# Mutations in an antibody Fv designed against Fusarium PNG1

An arginine on one of the target's helices, paired with two light-chain aspartates in the starting model, marks this site. The target is PNG1, an N-glycanase from the Fusarium fujikuroi species complex, and the sequence used may cover just one domain.

Target sequence: MPFSRILSFQDDKWNNPEDSIGTFIGFLRGGRYRCWEAVGPARLAFSELSPDIKNCLETSNIPPADIVSWSIYMVGHTEENAAPEILICSTDSKTRKKLRKLIRDSKIMDKYPGIGLGDVSALPDRPVIRELP

Starting Fv: VH: EVQLVESGGGLVQPGRSLRLSCTTSGFIFRYYDISWFRQAPGKGLEWVGFIGKRNRRATAEYAAFVKGRFTISRDDSRSIAYLQMTSLKPEDTAVYYCSRQLWSEREYKYWGQGTLVTVSS VL: DILMTQTPLSLSVTPGQPASISCKSSQSLMYDDDSNSLYWYLQKPGQSPQLLIYEASDRASGVPERFSGSGSGTDFTLKIRRVEAEDVGVYYCMQNLRLPDTFGQGTKVEIK

Co-folded model of the target and the binder:
């Protein structure tokens, strides 16, 4: 039985995006989508998922020279249809798409099936981050 | 398996109303935007509008030709999207399709087989 | 609205020969550095549209290698290296960078 078919066994925490919508950050996809800070239930879910994502990436074969970051946001056309999304960020398109697939295949995201997984060249709430110590 | 099935088409007179249904299965419906498309006989594809995910405050957007005549809605408990058409005109004659989309999976990969709406005197 | 213009509108091809379809948009479809919000669909006679190419150049699952997409910004091309009988139908380009989503007029491909 695929994990996607087991989704009926988990609580649905994303029916009320107001509980997770924070401050407006800006736009994604050339203005097609609006992006907000993720707070409340989405932020708590991220605190559980982020260590698993980190472990997944650290045990991968992806070269360590690539700078990768990730965070959770609320993304949608309006506040009313915004949903939580983890964005994998790398300036190298090949790297971020490979990592997104790796995380998806690991089934880490199945713990919170309402949280999406996307990739971007820069995180929407941060200027270009060259390296972190 | 992901499925979308359109229904509710038929022959109607100009000025009348018709509601189309997009019945879905094989995925968690409420996480997806649902778009409606149409194709007049012998013509190309045309986007009609979409309904965003979330059933309580879901927002719909429409193509300009709709001009307030169509309303897209969704029932997440039944995994069905609707296209309510009013003040139908002969130029609304088309096969109507639905498809799903996510922000992170941007293509319209899955389509139903379509339902024909004929608006004729 | 972003206008999508396809050329040619009709194409008659001898089996085994190449085919090329152009799609031009009235505005750039580029987003996020190097990505383009441009998609190609094939609608075979009597069927629903099927996705061939996403993001200008990536083949969808199950699409034969003879199909390729290229281009960026406002100019895009779909190529069929060697046309086969099952490739008959109408090809559409589509953008979904900005609402409303818009399609090209379609290119009907027939076997000669």
């Amino acid at each position: 039985m695929p994990f996607s078919r087991i989704l009926s066994f988990q609580d649905d925490k994303w029916n009320n995006p107001e509980d997770s919508i924070g401050t407006f950050i800006g736009f994604l996809r050339g203005g097609r989508y609006r992006c907000w800070e993720a707070v409340g239930p989405a932020r708590l879910a991220f605190s559980e998922l982020s260590p698993d994502i980190k472990n997944c990436l650290e045990t991968s074969n992806i070269p360590p020279a690539d700078i990768v970051s990730w965070s959770i946001y609320m993304v949608g056309h309006t506040e009313e249809n915004a949903a939580p999304e983890i964005l994998i960020c790398s300036t190298d398109s090949k790297t971020r798409k490979k990592l997104r697939k790796l995380i998806r295949d690991s089934k880490i995201m199945d713990k919170y099936p309402g949280i999406g997984l996307g990739d971007v060249s820069a995180l929407p709430d941060r200027p270009v981050i060259r390296e972190l110590p | 398996e992901v499925q979308l099935v359109e229904s509710g088409g038929g022959l109607v007179q100009p000025g009348r109303s018709l509601r189309l249904s997009c019945t879905t299965s094989g995925f968690i419906f409420r996480y997806y935007d649902i778009s409606w498309f149409r194709q007049a006989p012998g013509k190309g594809l045309e986007w009609v509008g979409f309904i965003g995910k979330r059933n309580r405050r879901a927002t719909a957007e429409y193509a300009a030709f709709v001009k307030g005549r169509f309303t897209i809605s969704r029932d997440d408990s039944r995994s069905i999207a609707y296209l309510q058409m009013t003040s139908l005109k002969p130029e609304d004659t088309a096969v109507y399709y639905c498809s799903r989309q996510l922000w992170s999976e941007r293509e319209y990969k899955y389509w139903g087989q379509g339902t024909l709406v004929t608006v004729s005197s | 609205d972003i206008l999508m213009t396809q050329t040619p509108l009709s194409l008659s091809v001898t089996p085994g020969q190449p085919a090329s379809i152009s799609c031009k948009s009235s505005q750039s479809l580029m987003y996020d550095d190097d990505s383009n919000s441009l998609y190609w669909y094939l609608q075979k006679p009597g069927q629903s549209p099927q996705l061939l190419i996403y993001e200008a150049s990536d083949r969808a699952s199950g699409v034969p290698e003879r199909f390729s997409g290229s281009g960026s910004g406002t100019d895009f091309t779909l190529k069929i290296r060697r046309v086969e009988a099952e490739d008959v139908g109408v090809y559409y380009c589509m953008q979904n960078l900005r609402l409303p989503d818009t399609f090209g007029q379609g290119t009907k491909v027939e076997i000669k």

All structures here are computed, and every effect on binding is judged from a prediction model's assessment of the interface, with nothing measured. Numbering runs sequentially along each chain. Binder residues are labelled heavy or light, and all others belong to the target. Each variant is built on, and compared with, the best design so far, called the working design.

## Heavy Gly52→Leu

Heavy Gly52, in CDR-H2, only grazes target Asn81. With leucine the variant ranks higher and becomes the working design. The new side chain rests against target His77 and Asn81, probably filling space that glycine leaves empty. Light Asp34 and light Ser35 also gain hydrogen bonds.

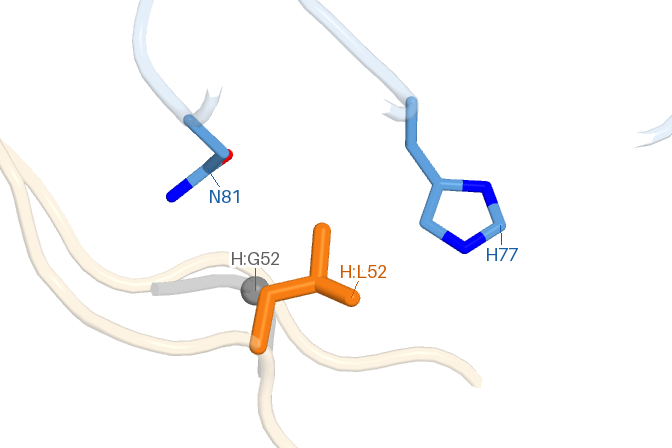
Heavy Gly52→Leu, with the old residue gray, the new one orange, and target His77 and Asn81 blue. Throughout, dashed lines are the polar contacts of just the one model drawn; a bond that most other predictions lack is treated as absent in the text.

## Light Asp34→Gly

In CDR-L1, light Asp34 forms a salt bridge with target Arg96 and a hydrogen bond to the Ser93 backbone. The predicted effect is strongly negative, so aspartate stays. Glycine makes no lasting contact, light Ser35 and light Arg98 lose hydrogen bonds, and light Asp33 comes near the like charge of target Asp119. A more flexible loop may be settling unfavorably.

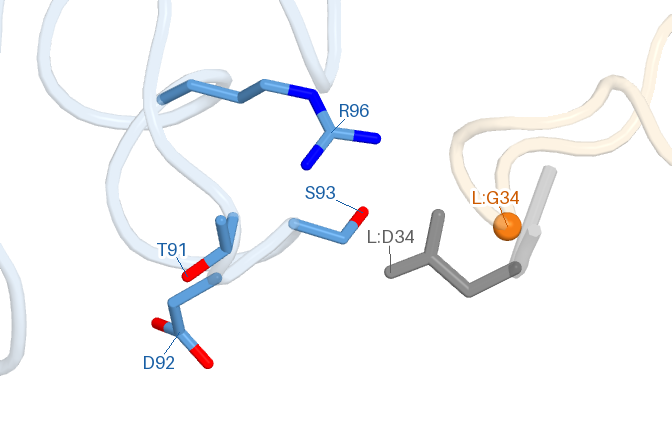
Light Asp34→Gly beside target Ser93 and Arg96.

## Light Asp34→Asn

The same aspartate, bonded to target Ser93 and Arg96, now becomes its neutral amide. The ranking is about level, and the working design stands. Asparagine also holds no steady contact, which suggests that these bonds are dispensable and that the glycine penalty arises from changes around it.

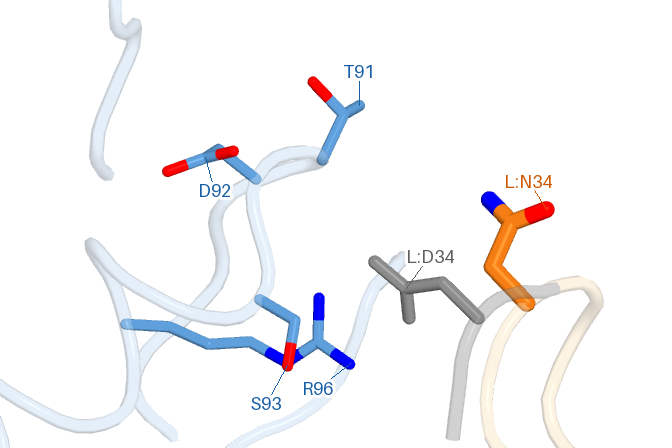
Light Asp34→Asn beside target Ser93 and Arg96.

## Heavy Glu105→His and light Ser35→Asp

Heavy Glu105 in CDR-H3 makes a salt bridge with target Arg104, while light Ser35 in CDR-L1 hydrogen-bonds to Arg96 and Lys97. The pair ranks lower and is dropped.

The histidine hydrogen-bonds to target Arg100 and Arg104. The aspartate bonds to Ser93 and forms salt bridges with Arg96 and Lys97, but it lies near Asp119, and light Asp34 loses its bonds. Repulsion or the lost heavy-chain salt bridge could outweigh the gains, though the two mutations cannot be separated.

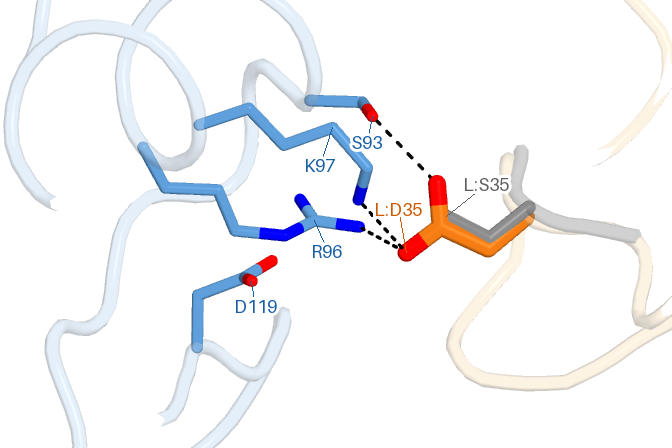
Light Ser35→Asp among target Ser93, Arg96, Lys97 and Asp119.

## Light Glu55→Ile

Light Glu55, in CDR-L2, forms a salt bridge with target Arg29. Replacing it has a negative predicted effect, and glutamate is retained. Isoleucine leans on target Lys97 instead, while heavy Arg106 and light Asp34 each lose a hydrogen bond. The nonpolar contact seems a poor substitute for balancing the arginine's charge.

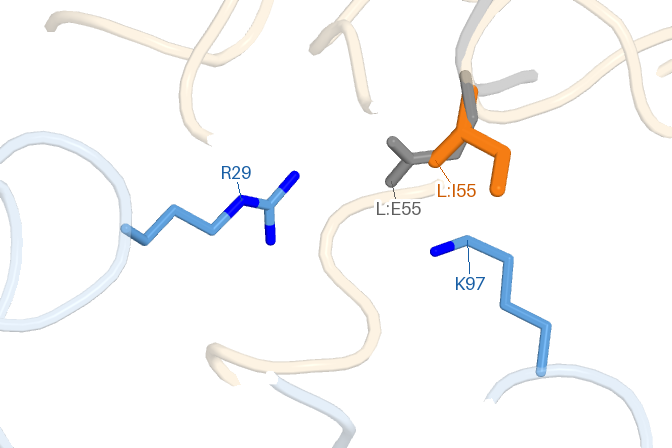
Light Glu55→Ile with target Arg29 and Lys97.

## Heavy Arg30→Tyr and light Tyr31→Glu

Heavy Arg30 in CDR-H1 just brushes target Asp11, and light Tyr31 in CDR-L1 lies against Arg29 and hydrogen-bonds to it. This variant ranks far lower and is set aside.

The new tyrosine hardly reaches target Ser8 and Pro113. The glutamate makes a salt bridge with Arg29, and light Asp33 gains one with Arg96, but heavy Arg106 loses its hold on Tyr33. These contacts do not readily explain so large a drop, and neither mutation is tested alone.

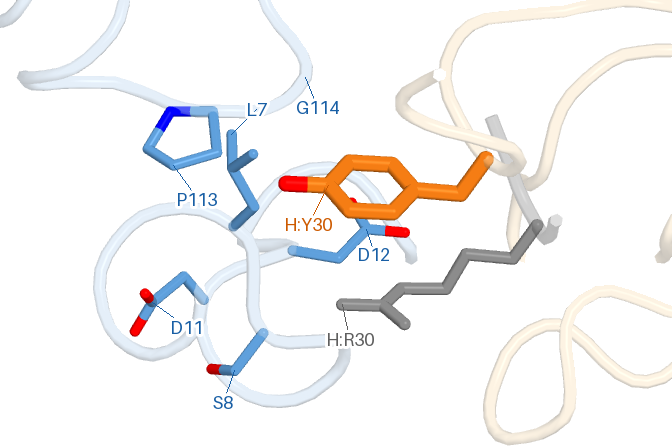
Heavy Arg30→Tyr near target Ser8, Asp11, Asp12 and Pro113.

## Light Asp33→Val

Light Asp33, the middle of three consecutive CDR-L1 aspartates, has no stable target contact. The predicted effect is positive, and valine joins the working design. Its side chain packs against target Ser121, and its backbone hydrogen-bonds to Arg96. Trading an unpaired charge for a small branched group may help seat the loop. The heavy chain adjusts too, with CDR-H2 gaining contacts to target Glu80 and Asn81.

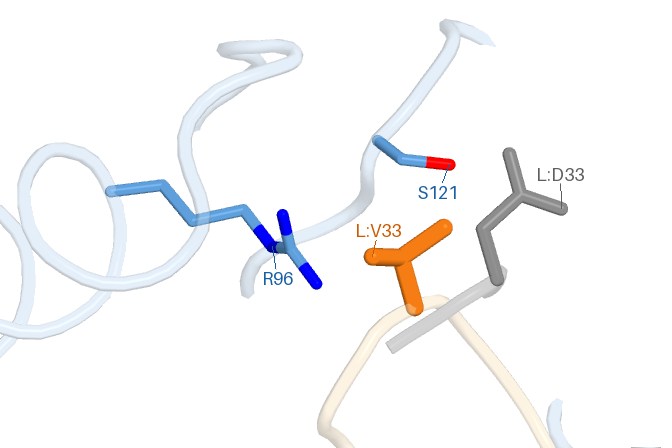
Light Asp33→Val with target Arg96 and Ser121.

## Light Asp32→Val

Neighboring light Asp32 sits against target Val120 and Ser121, hydrogen-bonding to both the backbone and side chain of that serine. Valine here ranks far lower, leaving the working design as it is. It only skims target Arg96 and Ser121, and the recent CDR-H2 contacts disappear. The likely cause is that a nonpolar side chain cannot accept the aspartate's hydrogen bonds.

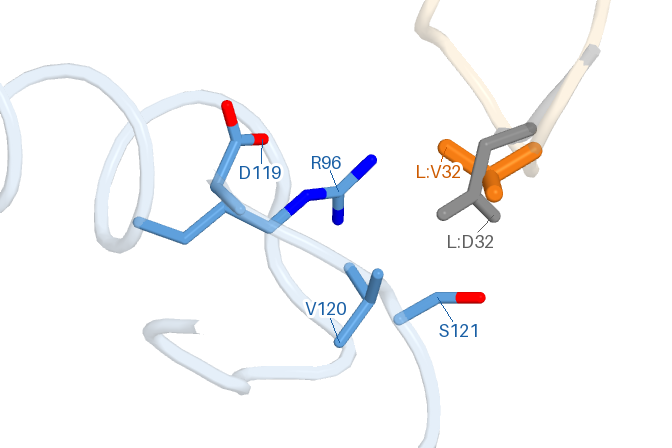
Light Asp32→Val near target Arg96, Val120 and Ser121.

## Light Leu97→Val

Light Leu97 in CDR-L3 has only glancing contact with target Arg29, Gly30 and Arg32. Shortening it leaves the ranking essentially unchanged, and leucine stays. Valine grazes Arg32 alone, while the heavy chain exchanges some contacts for others. Neither side chain appears to contribute much.

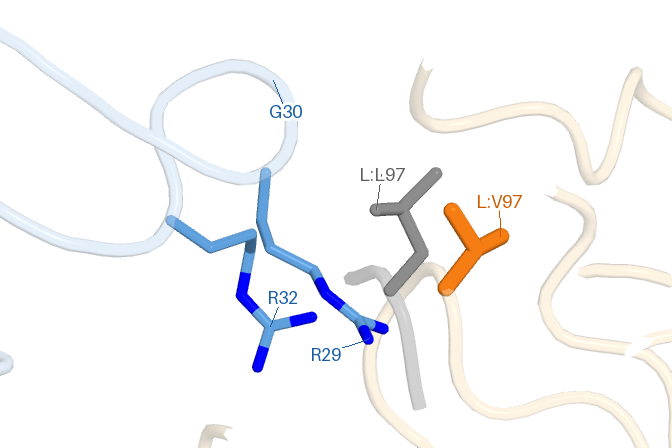
Light Leu97→Val near target Arg29, Gly30 and Arg32.

## Light Asp32→Glu and light Leu97→Gln

Light Asp32 holds target Val120 and Ser121, whereas light Leu97 lies at the fringe of the Arg29 to Arg32 stretch. Together the mutations have a negative predicted effect and are not kept.

Glutamate preserves the aspartate's contacts, and glutamine scarcely meets Arg32, but the heavy chain loses packing on target Asp12, Tyr33 and Ala83. The longer acid might keep its bonds by displacing the Fv, although the glutamine could also be responsible.

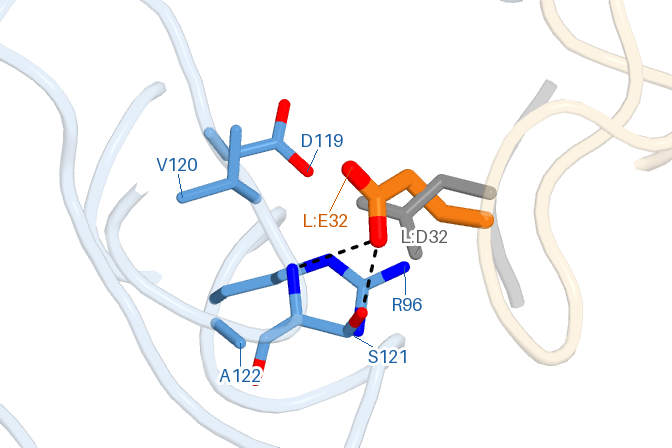
Light Asp32→Glu near target Arg96, Val120 and Ser121.

## Light Ser35→Phe

Light Ser35 supplies hydrogen bonds to target Arg96 and Lys97. The phenylalanine variant ranks lower, so serine remains. The ring spreads over target Ser93, Arg96, Lys97 and Asp119 without those bonds, and heavy Arg30 loses a salt bridge with Asp12. A bulky nonpolar group probably suits this charged patch poorly.

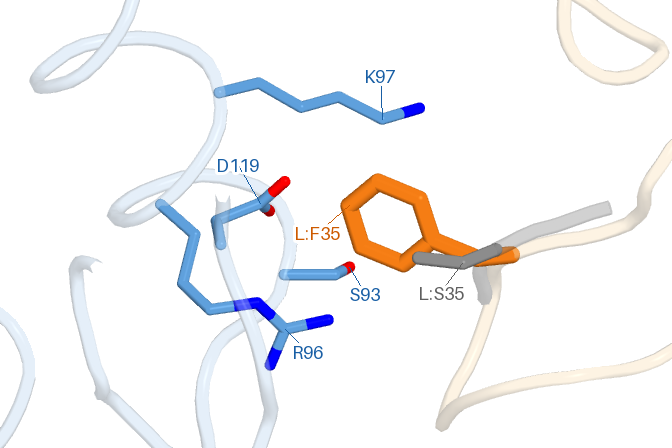
Light Ser35→Phe among target Ser93, Arg96, Lys97 and Asp119.

## Heavy Arg30→Asn

In the working design, heavy Arg30 lies against target Asp12 and forms a salt bridge with it. The predicted effect is roughly neutral, and the mutation is not adopted. Asparagine hydrogen-bonds to the same aspartate, and heavy Arg57 gains a salt bridge with target Glu80, which together may offset the loss.

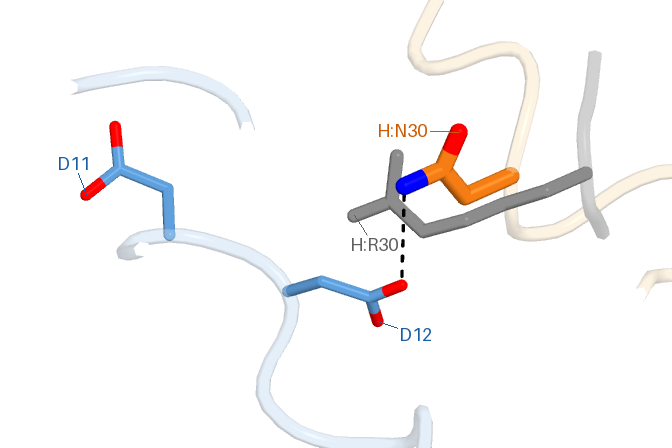
Heavy Arg30→Asn with target Asp11 and Asp12.

## Heavy Ser104→Asn and light Asp32→Asn

Heavy Ser104 in CDR-H3 nestles against target Gly116 and Leu117, with its backbone bonded to Arg100. Light Asp32 hydrogen-bonds to Ser121. Changing both ranks far lower, and neither mutation carries forward.

Heavy Asn104 keeps the backbone bond and touches target Glu85 and Gly116. Light Asn32 gives up Ser121 for the Asp119 backbone. Losing the serine is a plausible cause, since light Asp32→Val also loses those bonds, but the heavy mutation may share the blame.

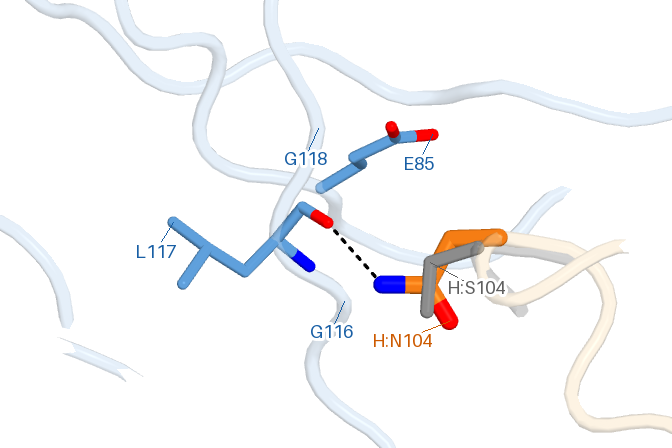
Heavy Ser104→Asn beside target Glu85, Gly116 and Leu117.

## Heavy Lys53→Arg and light Asp34→Gly

Heavy Lys53 in CDR-H2 bonds to the backbone of target Asn81 and Ala82 and packs against Asn81 and Ala83. Light Asp34 now touches and hydrogen-bonds to Ser93 only. The combination ranks higher and becomes the working design.

Arginine retains just the Ala83 contact, and glycine sits loosely near target Ser93, Arg96 and Lys97, so the contacts do not explain the gain. Glycine may be tolerated now because light position 33 holds valine and cannot repel target Asp119. Neither mutation can be credited alone.

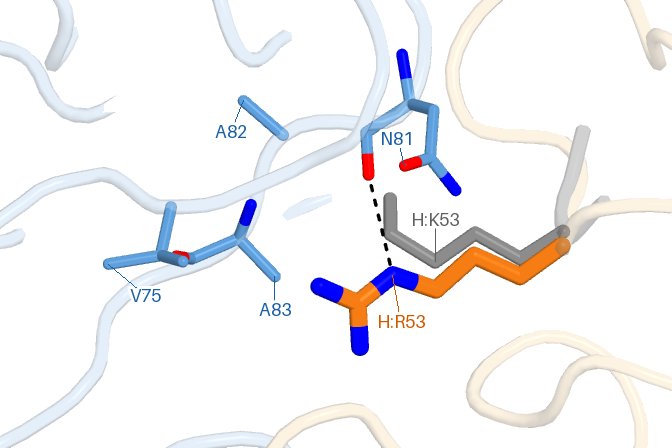
Heavy Lys53→Arg near target Asn81, Ala82 and Ala83.

## Light Asp58→Glu

Light Asp58, in CDR-L2, only just reaches target Lys97. Glutamate ranks about the same and is not taken up. The longer side chain rests on the lysine without forming a salt bridge, which may be why it adds little.

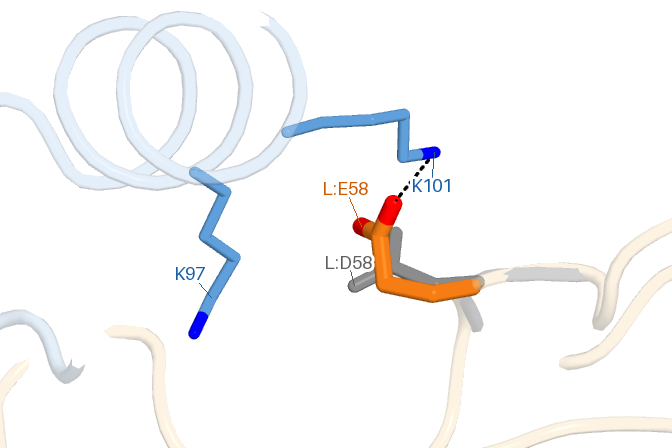
Light Asp58→Glu with target Lys97 and Lys101.

## The resulting design

The best design overall carries heavy Gly52→Leu, heavy Lys53→Arg, light Asp33→Val and light Asp34→Gly. It ranks far higher than the start, and its interface is predicted with confidence.

Final Fv: VH: EVQLVESGGGLVQPGRSLRLSCTTSGFIFRYYDISWFRQAPGKGLEWVGFILRRNRRATAEYAAFVKGRFTISRDDSRSIAYLQMTSLKPEDTAVYYCSRQLWSEREYKYWGQGTLVTVSS VL: DILMTQTPLSLSVTPGQPASISCKSSQSLMYDVGSNSLYWYLQKPGQSPQLLIYEASDRASGVPERFSGSGSGTDFTLKIRRVEAEDVGVYYCMQNLRLPDTFGQGTKVEIK

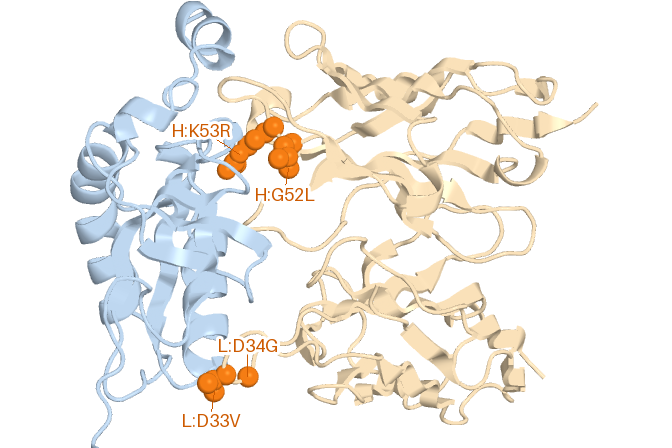
The final complex, with the target pale blue, the binder pale orange, and side chains that differ from the start as orange spheres.

## What the predictions favor

The target's arginines call for acidic and hydrogen-bonding partners. Light Glu55 pairs with Arg29, alongside light Tyr31, light Ser37 and light Tyr39, while light Asp101 pairs with Arg32. Light Asp32 links Arg96 and Ser121, and every variant replacing it ranks lower, though only valine is tested alone. Light position 35 favors small, polar serine.

Aliphatic side chains are favored at heavy 52, against target His77 and Asn81, and at light 33, against Ser121. Heavy Trp103 covers target Tyr33, Val75 and Glu85, and heavy Ser104 bonds to Arg100 and Leu117, but no variant isolates either. Heavy 30, light 58 and light 97 each tolerate a substitution of similar polarity.

The predictions argue against nonpolar replacements at light 32 and light 55, a bulky ring at light 35, and possibly extra negative charge close to target Asp119. Glycine at light 34 depends on its surroundings, and is supported only in the company of light Val33 and heavy Arg53.